Substitutions in a minibinder against a MoaD/ThiS family protein

The target was a MoaD/ThiS family protein from Bacteroidota.

Target sequence: MQLTIKYFGPLTDITGCREERFEFEKGKTVSELLIALHGKYPELAEQKFKVAHNRELAEGNTRVTSTEIGLLPPFAGG

Starting binder sequence: SRLVRNAYLGLLLADGDDDEEAEKVFKDPELYREVRSALLEIARRSGGRDRRFFERTARDLERAEREWKRRRQ

Predicted starting complex, target first:
Amino acid sequence: MQLTIKYFGPLTDITGCREERFEFEKGKTVSELLIALHGKYPELAEQKFKVAHNRELAEGNTRVTSTEIGLLPPFAGG
Amino acid sequence: SRLVRNAYLGLLLADGDDDEEAEKVFKDPELYREVRSALLEIARRSGGRDRRFFERTARDLERAEREWKRRRQ
Repeated sequence: MQLTIKYFGPLTDITGCREERFEFEKGKTVSELLIALHGKYPELAEQKFKVAHNRELAEGNTRVTSTEIGLLPPFAGG
Repeated sequence: SRLVRNAYLGLLLADGDDDEEAEKVFKDPELYREVRSALLEIARRSGGRDRRFFERTARDLERAEREWKRRRQ
């Protein structure tokens, strides 16, 4: 499936873009997605951020079933 | 979570990315206030760079709302 990944705040300095289309296998987990993104952007491993899947915060074990992914600065306590 | 969903909507709309969502939110003053308030609440809970980012986002959302209203004239 083709994801639309949106990057917010300082993450755009790493990715060089606010948004990109990213080919990914439906049903794989957020952790697997982050591994793939880390392969493309190694500096992401050094940043704190949260993942939004279908406009809700996602955990590493959340399965990717929506095309909209956001990488956000940490909310509260982050 | 409603706070997170509203803050994410605020991020999207501050960027000017989603005309359909902008129509829904900016036409509804109560929903607009909830979205803006979510950004400001998260800013209040944040510090440093993150706080400044969410405060800036709230200002960008306000600008986007004003521009949206102008286009309706």

All structures and outcomes here were computed predictions, and none was backed by an experiment.

In step 1, binder Val4 to Thr left predicted affinity about the same. Valine, in helix 1, had rested against target Leu57 and Phe75, and threonine met the same residues. Their similar branched shapes probably allowed the exchange despite the added hydroxyl. The starting design remained the baseline.

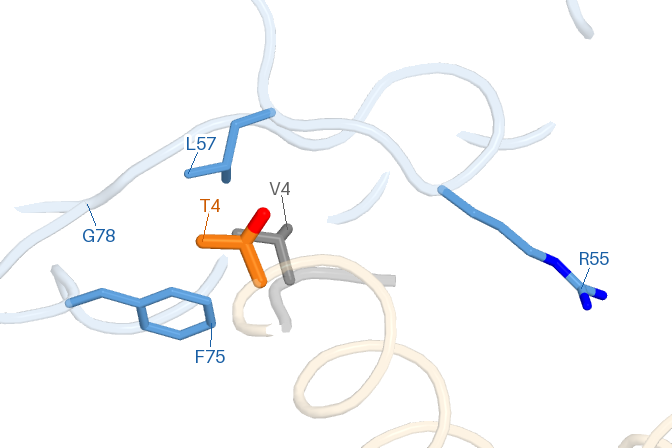
Binder Val4 to Thr, with the old side chain in gray, the new one in orange, and target Arg55, Leu57, Phe75 and Gly78 in blue. Dashes in these pictures mark polar contacts in a single prediction; the discussion ignores those that don't recur across predictions.

Step 2 changed binder Tyr8 to His, and predicted affinity decreased. From helix 1, tyrosine had packed against target Phe8, Ala52, Arg55, Glu68 and Leu72 and hydrogen-bonded to Glu68. The variant could not be placed reliably on the target, so its contacts were unknown, but the smaller, more polar ring may have filled this site poorly. It was dropped.

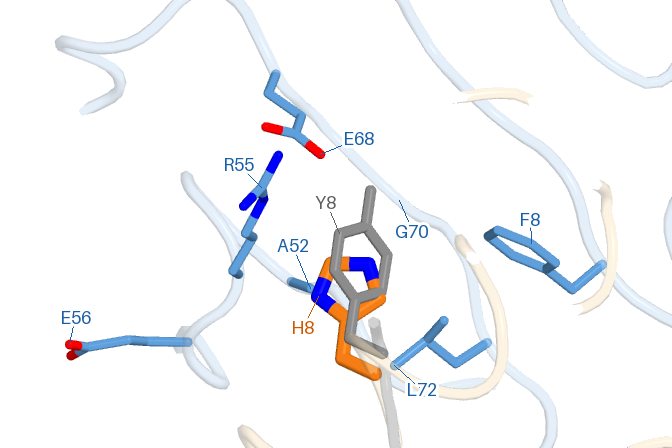
Binder Tyr8 to His, with target Phe8, Ala52, Arg55, Glu56, Glu68, Gly70 and Leu72.

Binder Glu21 to Thr, in step 3, made no appreciable difference to predicted affinity. This helix 2 position exchanged a salt bridge with target Arg55 for a hydrogen bond to the same residue, suggesting that its negative charge was dispensable. The baseline kept glutamate.

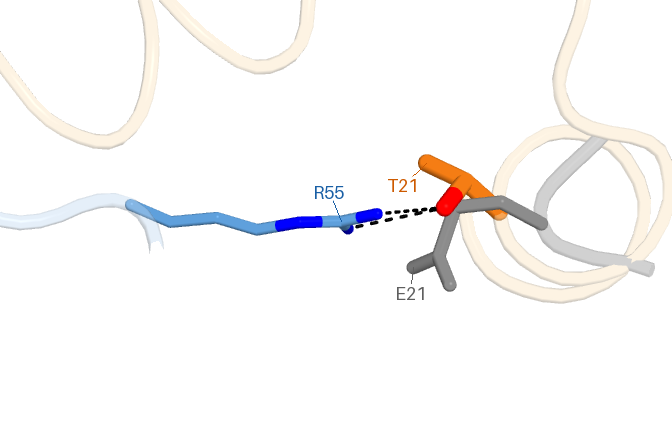
Binder Glu21 to Thr, beside target Arg55.

Step 4 combined binder Tyr8 to Lys with Ser46 to Asn, and predicted affinity decreased sharply. Loop residue Ser46 had only grazed target Ala76, whereas Tyr8 had been extensively engaged. No dependable binding pose emerged, and the pair was discarded. Loss of the aromatic ring was a plausible cause, although the effects of the two substitutions could not be separated.

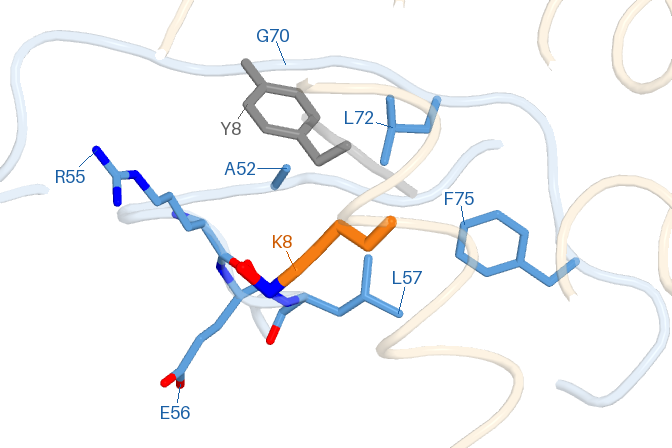
Binder Tyr8 to Lys, with target Ala52, Arg55, Glu56, Leu57, Gly70, Leu72 and Phe75.

With binder Leu9 to Gln in step 5, predicted affinity held roughly steady. The helix 1 leucine had brushed target Arg55, and glutamine made no consistent target contact. Although next to Tyr8, this position seemed to contribute little, and the substitution was not kept.

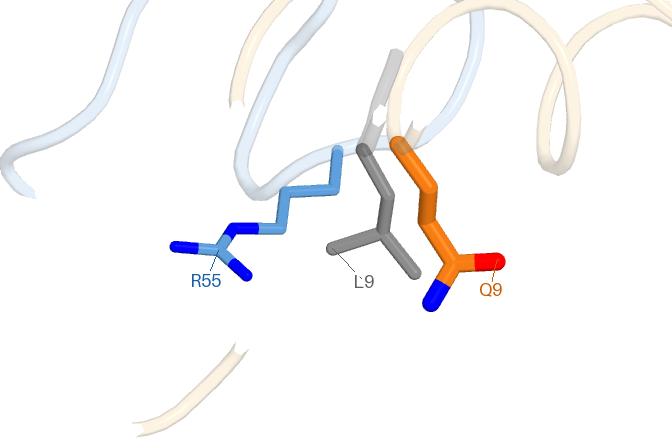
Binder Leu9 to Gln, with target Arg55.

Step 6 paired binder Val4 to Lys with Leu12 to Met, both in helix 1, and decreased predicted affinity. Valine had contacted target Leu57 and Phe75, and leucine had lain against target Lys6. The variant's placement was uncertain, and it was set aside. A long, charged lysine may have suited valine's hydrophobic patch poorly, but a contribution from methionine could not be excluded.

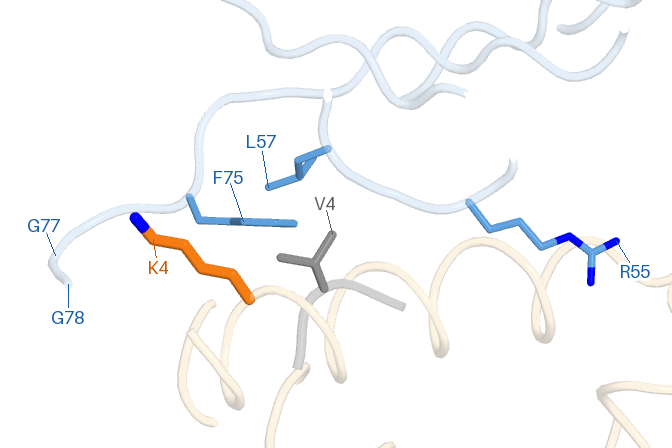
Binder Val4 to Lys, with target Arg55, Leu57, Phe75, Gly77 and Gly78.

In step 7, binder Asp17 to Phe and Arg49 to Ser left predicted affinity essentially unchanged. The loop aspartate had formed a salt bridge with target Lys6 while sitting near the like charge of target Glu19. Phenylalanine instead packed against both of these and target Phe8. In helix 4, serine gave up arginine's marginal contact with target Pro10, and elsewhere the backbone of binder Asp15 gained a hydrogen bond to target Arg18. Gains and losses may have balanced, and neither substitution was retained.

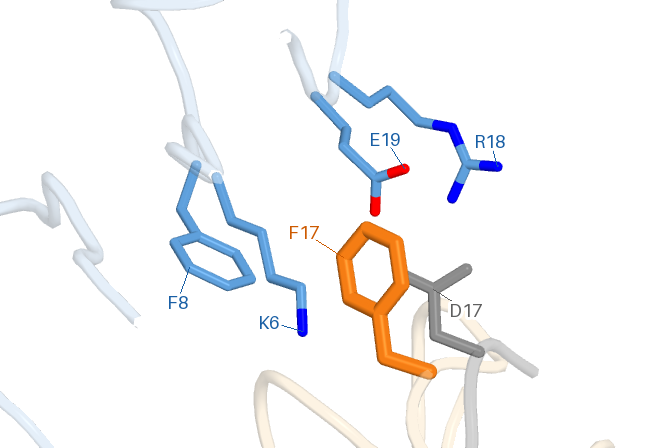
Binder Asp17 to Phe, with target Lys6, Phe8, Arg18 and Glu19.

Binder Tyr8 to Trp decreased predicted affinity in step 8. Tryptophan still met target Phe8, Arg55, Glu68 and Leu72, but lacked the Ala52 contact and the hydrogen bond to Glu68. Binder Ala7 also lost contact with target Phe75. The larger ring apparently fitted less well, so tyrosine stayed.

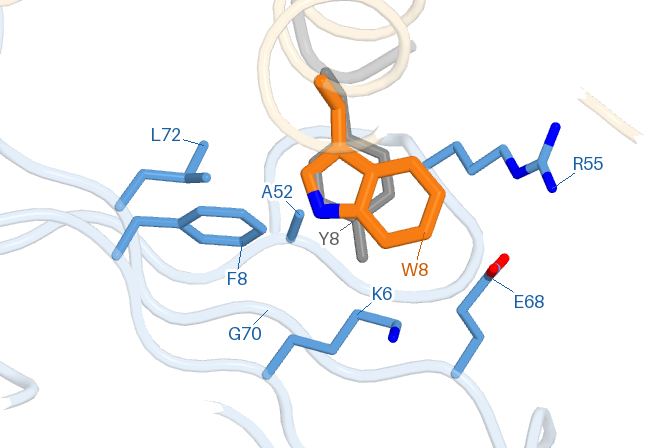
Binder Tyr8 to Trp, among target Lys6, Phe8, Ala52, Arg55, Glu68, Gly70 and Leu72.

Step 9 changed binder Phe54 to Tyr, and predicted affinity increased greatly. Phenylalanine, in helix 4, had packed against target Pro73 and Phe75. Tyrosine no longer contacted Phe75, but stayed against Pro73 and hydrogen-bonded to its backbone. Nearby, binder Arg45 gained a backbone-to-backbone hydrogen bond with target Ala76, binder Ser46 bonded to the backbone of target Pro74, and binder Asp50 met Pro73, while binder Ala7 lost its Phe75 contact. The added hydroxyl probably satisfied a backbone carbonyl and helped seat the target's C-terminal loop. This design became the baseline.

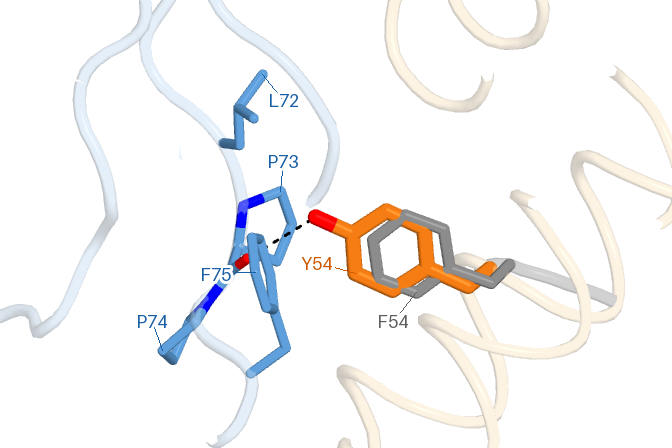
Binder Phe54 to Tyr, with target Leu72, Pro73, Pro74 and Phe75.

After binder Glu21 to Leu in step 10, predicted affinity was comparable to that of the new baseline. The salt bridge with target Arg55 gave way to a glancing contact. As with threonine, removing the charge seemed to cost little, but leucine was not adopted.

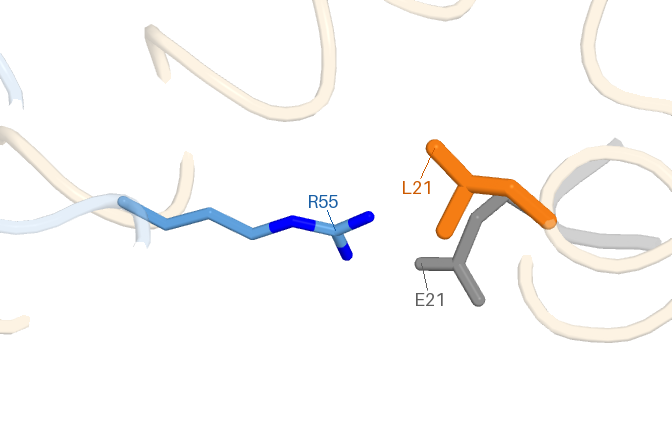
Binder Glu21 to Leu, beside target Arg55.

Step 11, binder Ile42 to Leu, increased predicted affinity. Both side chains packed from helix 3 against target Phe75, and with leucine present, binder Arg45 also reached that ring. Moving the side-chain branch point preserved size and hydrophobicity and may have allowed a closer fit around Phe75. Leu42 joined Tyr54 in the baseline.

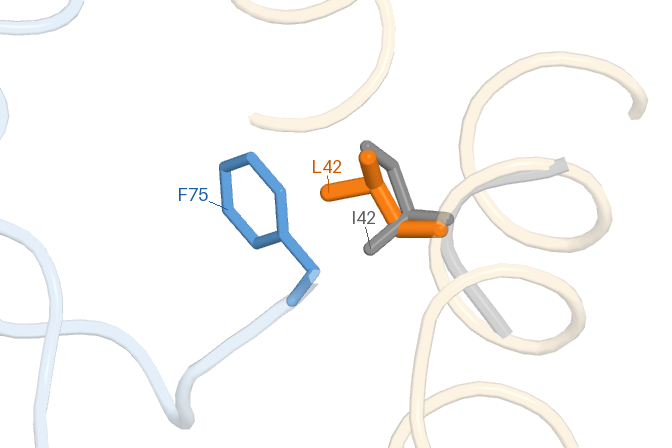
Binder Ile42 to Leu, beside target Phe75.

Step 12 introduced binder Asp15 to Gln together with Asp17 to Glu, and predicted affinity increased. In helix 1, position 15 traded a salt bridge with target Arg18 for packing against target Phe8. In the adjoining loop, Glu17 kept the salt bridge with target Lys6 and remained near target Glu19. Binder Leu11 lost contact with target Leu72. The longer side chains may have reached their partners more comfortably, though neither could be credited alone. Both were carried into the baseline.

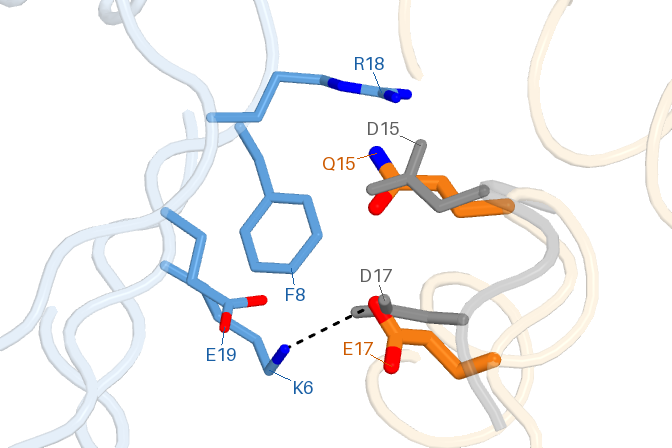
Binder Asp15 to Gln and Asp17 to Glu, with target Lys6, Phe8, Arg18 and Glu19.

Binder Ser46 to Lys, in step 13, brought a large decrease in predicted affinity. Serine's hydrogen bond to the backbone of target Pro74 was replaced by lysine packing against target Phe75. Neighboring binder Arg45 lost its own Phe75 contact and its hydrogen bonds to target Ala76, although binder Glu21 gained packing against target Arg55. The long side chain probably disrupted the close approach to the target's backbone. Serine was retained.

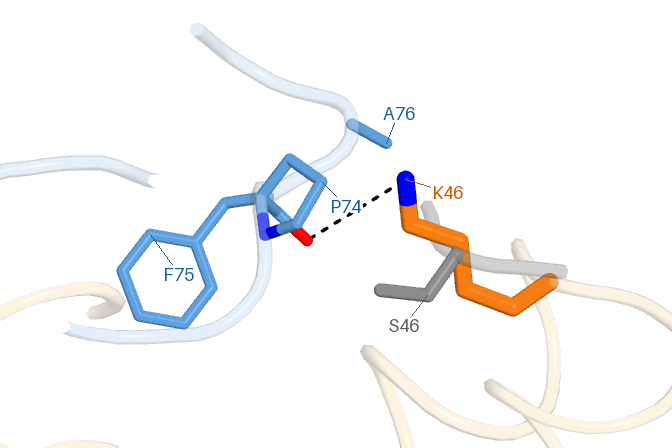
Binder Ser46 to Lys, with target Pro74, Phe75 and Ala76.

When step 14 changed binder Leu11 to Phe, predicted affinity decreased steeply. The helix 1 leucine had contacted target Phe8, and phenylalanine reached target Leu72 as well. However, binder Gln15 lost its packing against Phe8, and hydrogen bonds disappeared between the binder Ser1 backbone and target Glu56, and between the binder Arg45 side chain and target Ala76. The rigid, bulkier ring may have displaced the surrounding interface, and it was not kept.

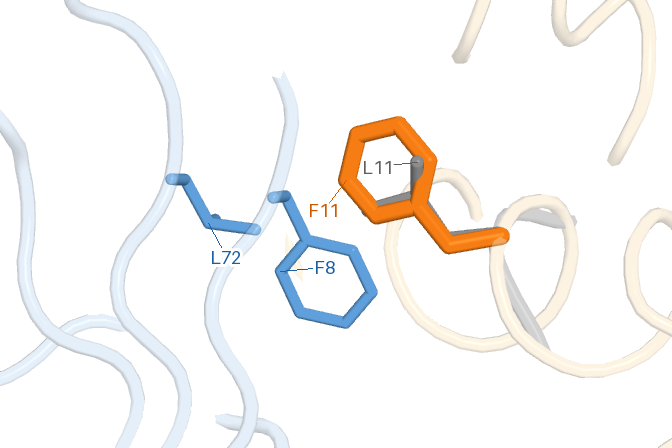
Binder Leu11 to Phe, with target Phe8 and Leu72.

Step 15 repeated binder Tyr8 to Trp on the current baseline, and predicted affinity again decreased. This time tryptophan retained all of tyrosine's partners, hydrogen-bonded to target Glu68, and also touched target Lys6 and Gly70. Binder Val4 exchanged target Phe75 for Glu56, while binder Ser1 lost its hydrogen bond to Glu56 and binder Arg5 its packing there. Accommodating the larger ring seemed to disturb the start of helix 1, and the baseline was unchanged.

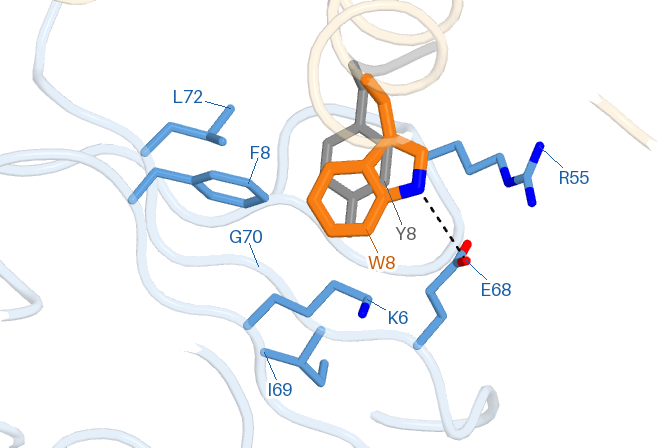
Binder Tyr8 to Trp, among target Lys6, Phe8, Arg55, Glu68, Ile69, Gly70 and Leu72.

In step 16, binder Leu12 to Ala and Asp50 to Ala had little effect on predicted affinity. Position 12 gave up target Lys6 and only skimmed target Arg55, while Ala50 in helix 4 preserved the packing against target Pro73 and Pro74. Binder Arg5 stopped packing against target Glu56, and binder Arg45 lost its side-chain hydrogen bond to target Ala76. Neither replaced side chain appeared essential, but the pair was not carried forward.

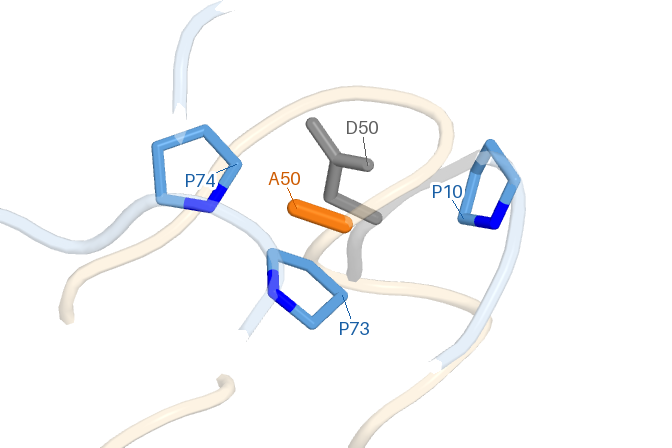
Binder Asp50 to Ala, with target Pro10, Pro73 and Pro74.

Binder Ser46 to Leu greatly decreased predicted affinity in step 17. Leucine lay against target Pro74 and Phe75 but could not supply serine's hydrogen bond. Binder Arg45 again lost its Phe75 packing and its backbone pairing with target Ala76, and binder Arg5 lost its packing against target Glu56. Similar losses with lysine and leucine pointed to bulk or the missing hydroxyl more than to charge. The variant was dropped.

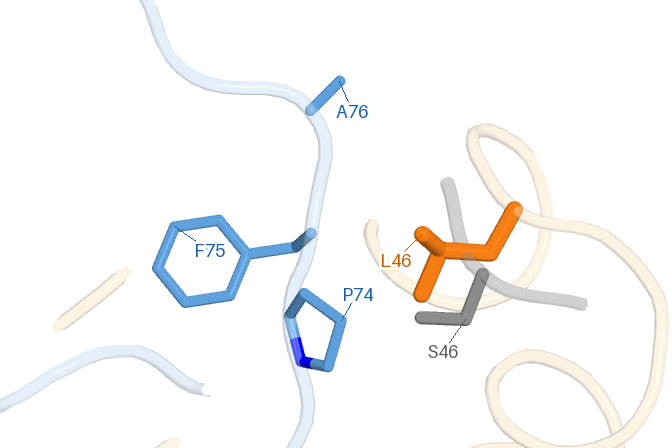
Binder Ser46 to Leu, with target Pro74, Phe75 and Ala76.

Step 18 changed binder Tyr8 to Leu, with a large decrease in predicted affinity. Leucine reached only target Arg55 and Leu72, leaving Phe8, Ala52 and Glu68. Packing of binder Arg5 against target Glu56 and of binder Gln15 against target Phe8 also disappeared, as did the binder Arg45 side-chain bond to target Ala76. Hydrophobicity alone apparently could not replace tyrosine's reach, flat ring and hydroxyl, and the baseline stood.

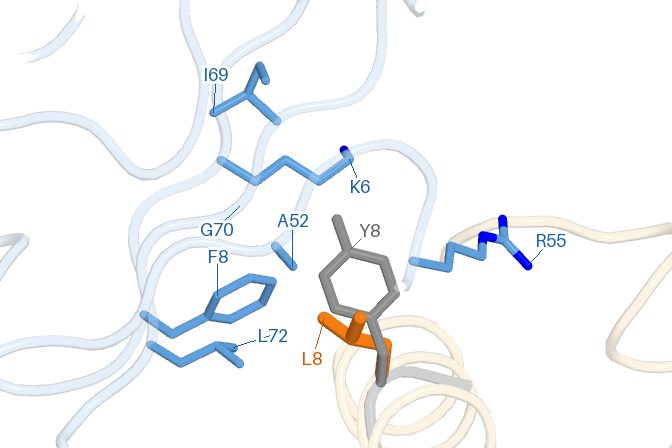
Binder Tyr8 to Leu, with target Lys6, Phe8, Ala52, Arg55, Ile69, Gly70 and Leu72.

With binder Ser1 to Lys in step 19, predicted affinity stayed about level. The N-terminal serine had hydrogen-bonded through its backbone to target Glu56, whereas lysine found no lasting partner. Binder Arg5 lost its packing against Glu56, and binder Arg45 its side-chain bond to target Ala76, suggesting that these interactions mattered little. Lysine was not adopted.

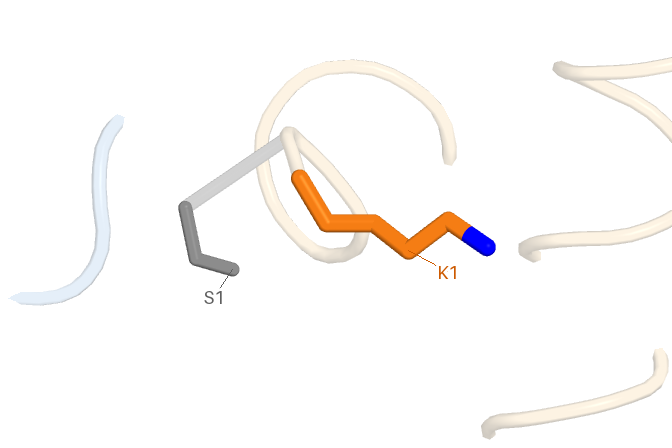
Binder Ser1 to Lys, with the old binder laid onto the new pose and no target residue near enough to draw.

The best design was the baseline established in step 12, carrying Asp15 to Gln, Asp17 to Glu, Ile42 to Leu and Phe54 to Tyr. Its predicted affinity had increased greatly over the start, and its interface was modelled with confidence.

Final binder sequence: SRLVRNAYLGLLLAQGEDDEEAEKVFKDPELYREVRSALLELARRSGGRDRRFYERTARDLERAEREWKRRRQ

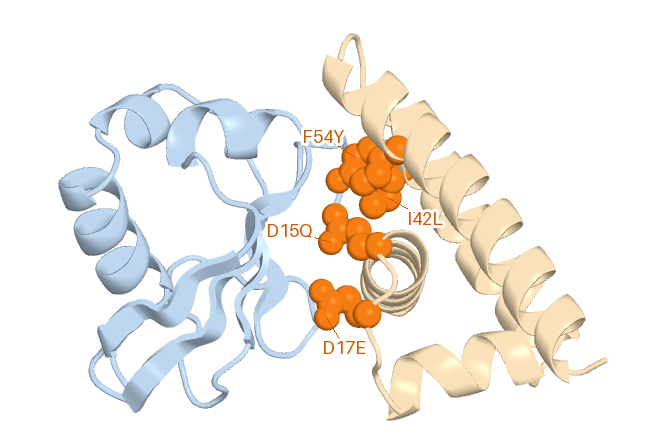
The final complex, with the target in pale blue, the binder in pale orange, and side chains that differ from the start as orange spheres.

Overall, the predictions favored a binder that combined close packing with well-placed hydroxyl groups. Against the target's strands, they preferred tyrosine at binder position 8, contacting target Phe8, Ala52 and Leu72 and bonding to Glu68. Along the target's C-terminal loop, they favored binder Tyr54 and a small Ser46 bonding to the backbone of Pro73 and Pro74, with binder Leu42 and Arg45 against target Phe75. Leucine was preferred to phenylalanine at binder position 11, and Gln15 with Glu17 was favored as a pair. Binder position 4 accepted either valine or threonine. Binder Phe53 covered target Phe8, Gly9 and Pro73 but was never varied.

The predictions were largely indifferent to the substitutions tried at binder positions 1, 9, 21, 49 and 50, even when the salt bridge from Glu21 was removed. They argued against replacing Tyr8 or enlarging positions 11 and 46, where bigger side chains gained local packing while contacts elsewhere were lost.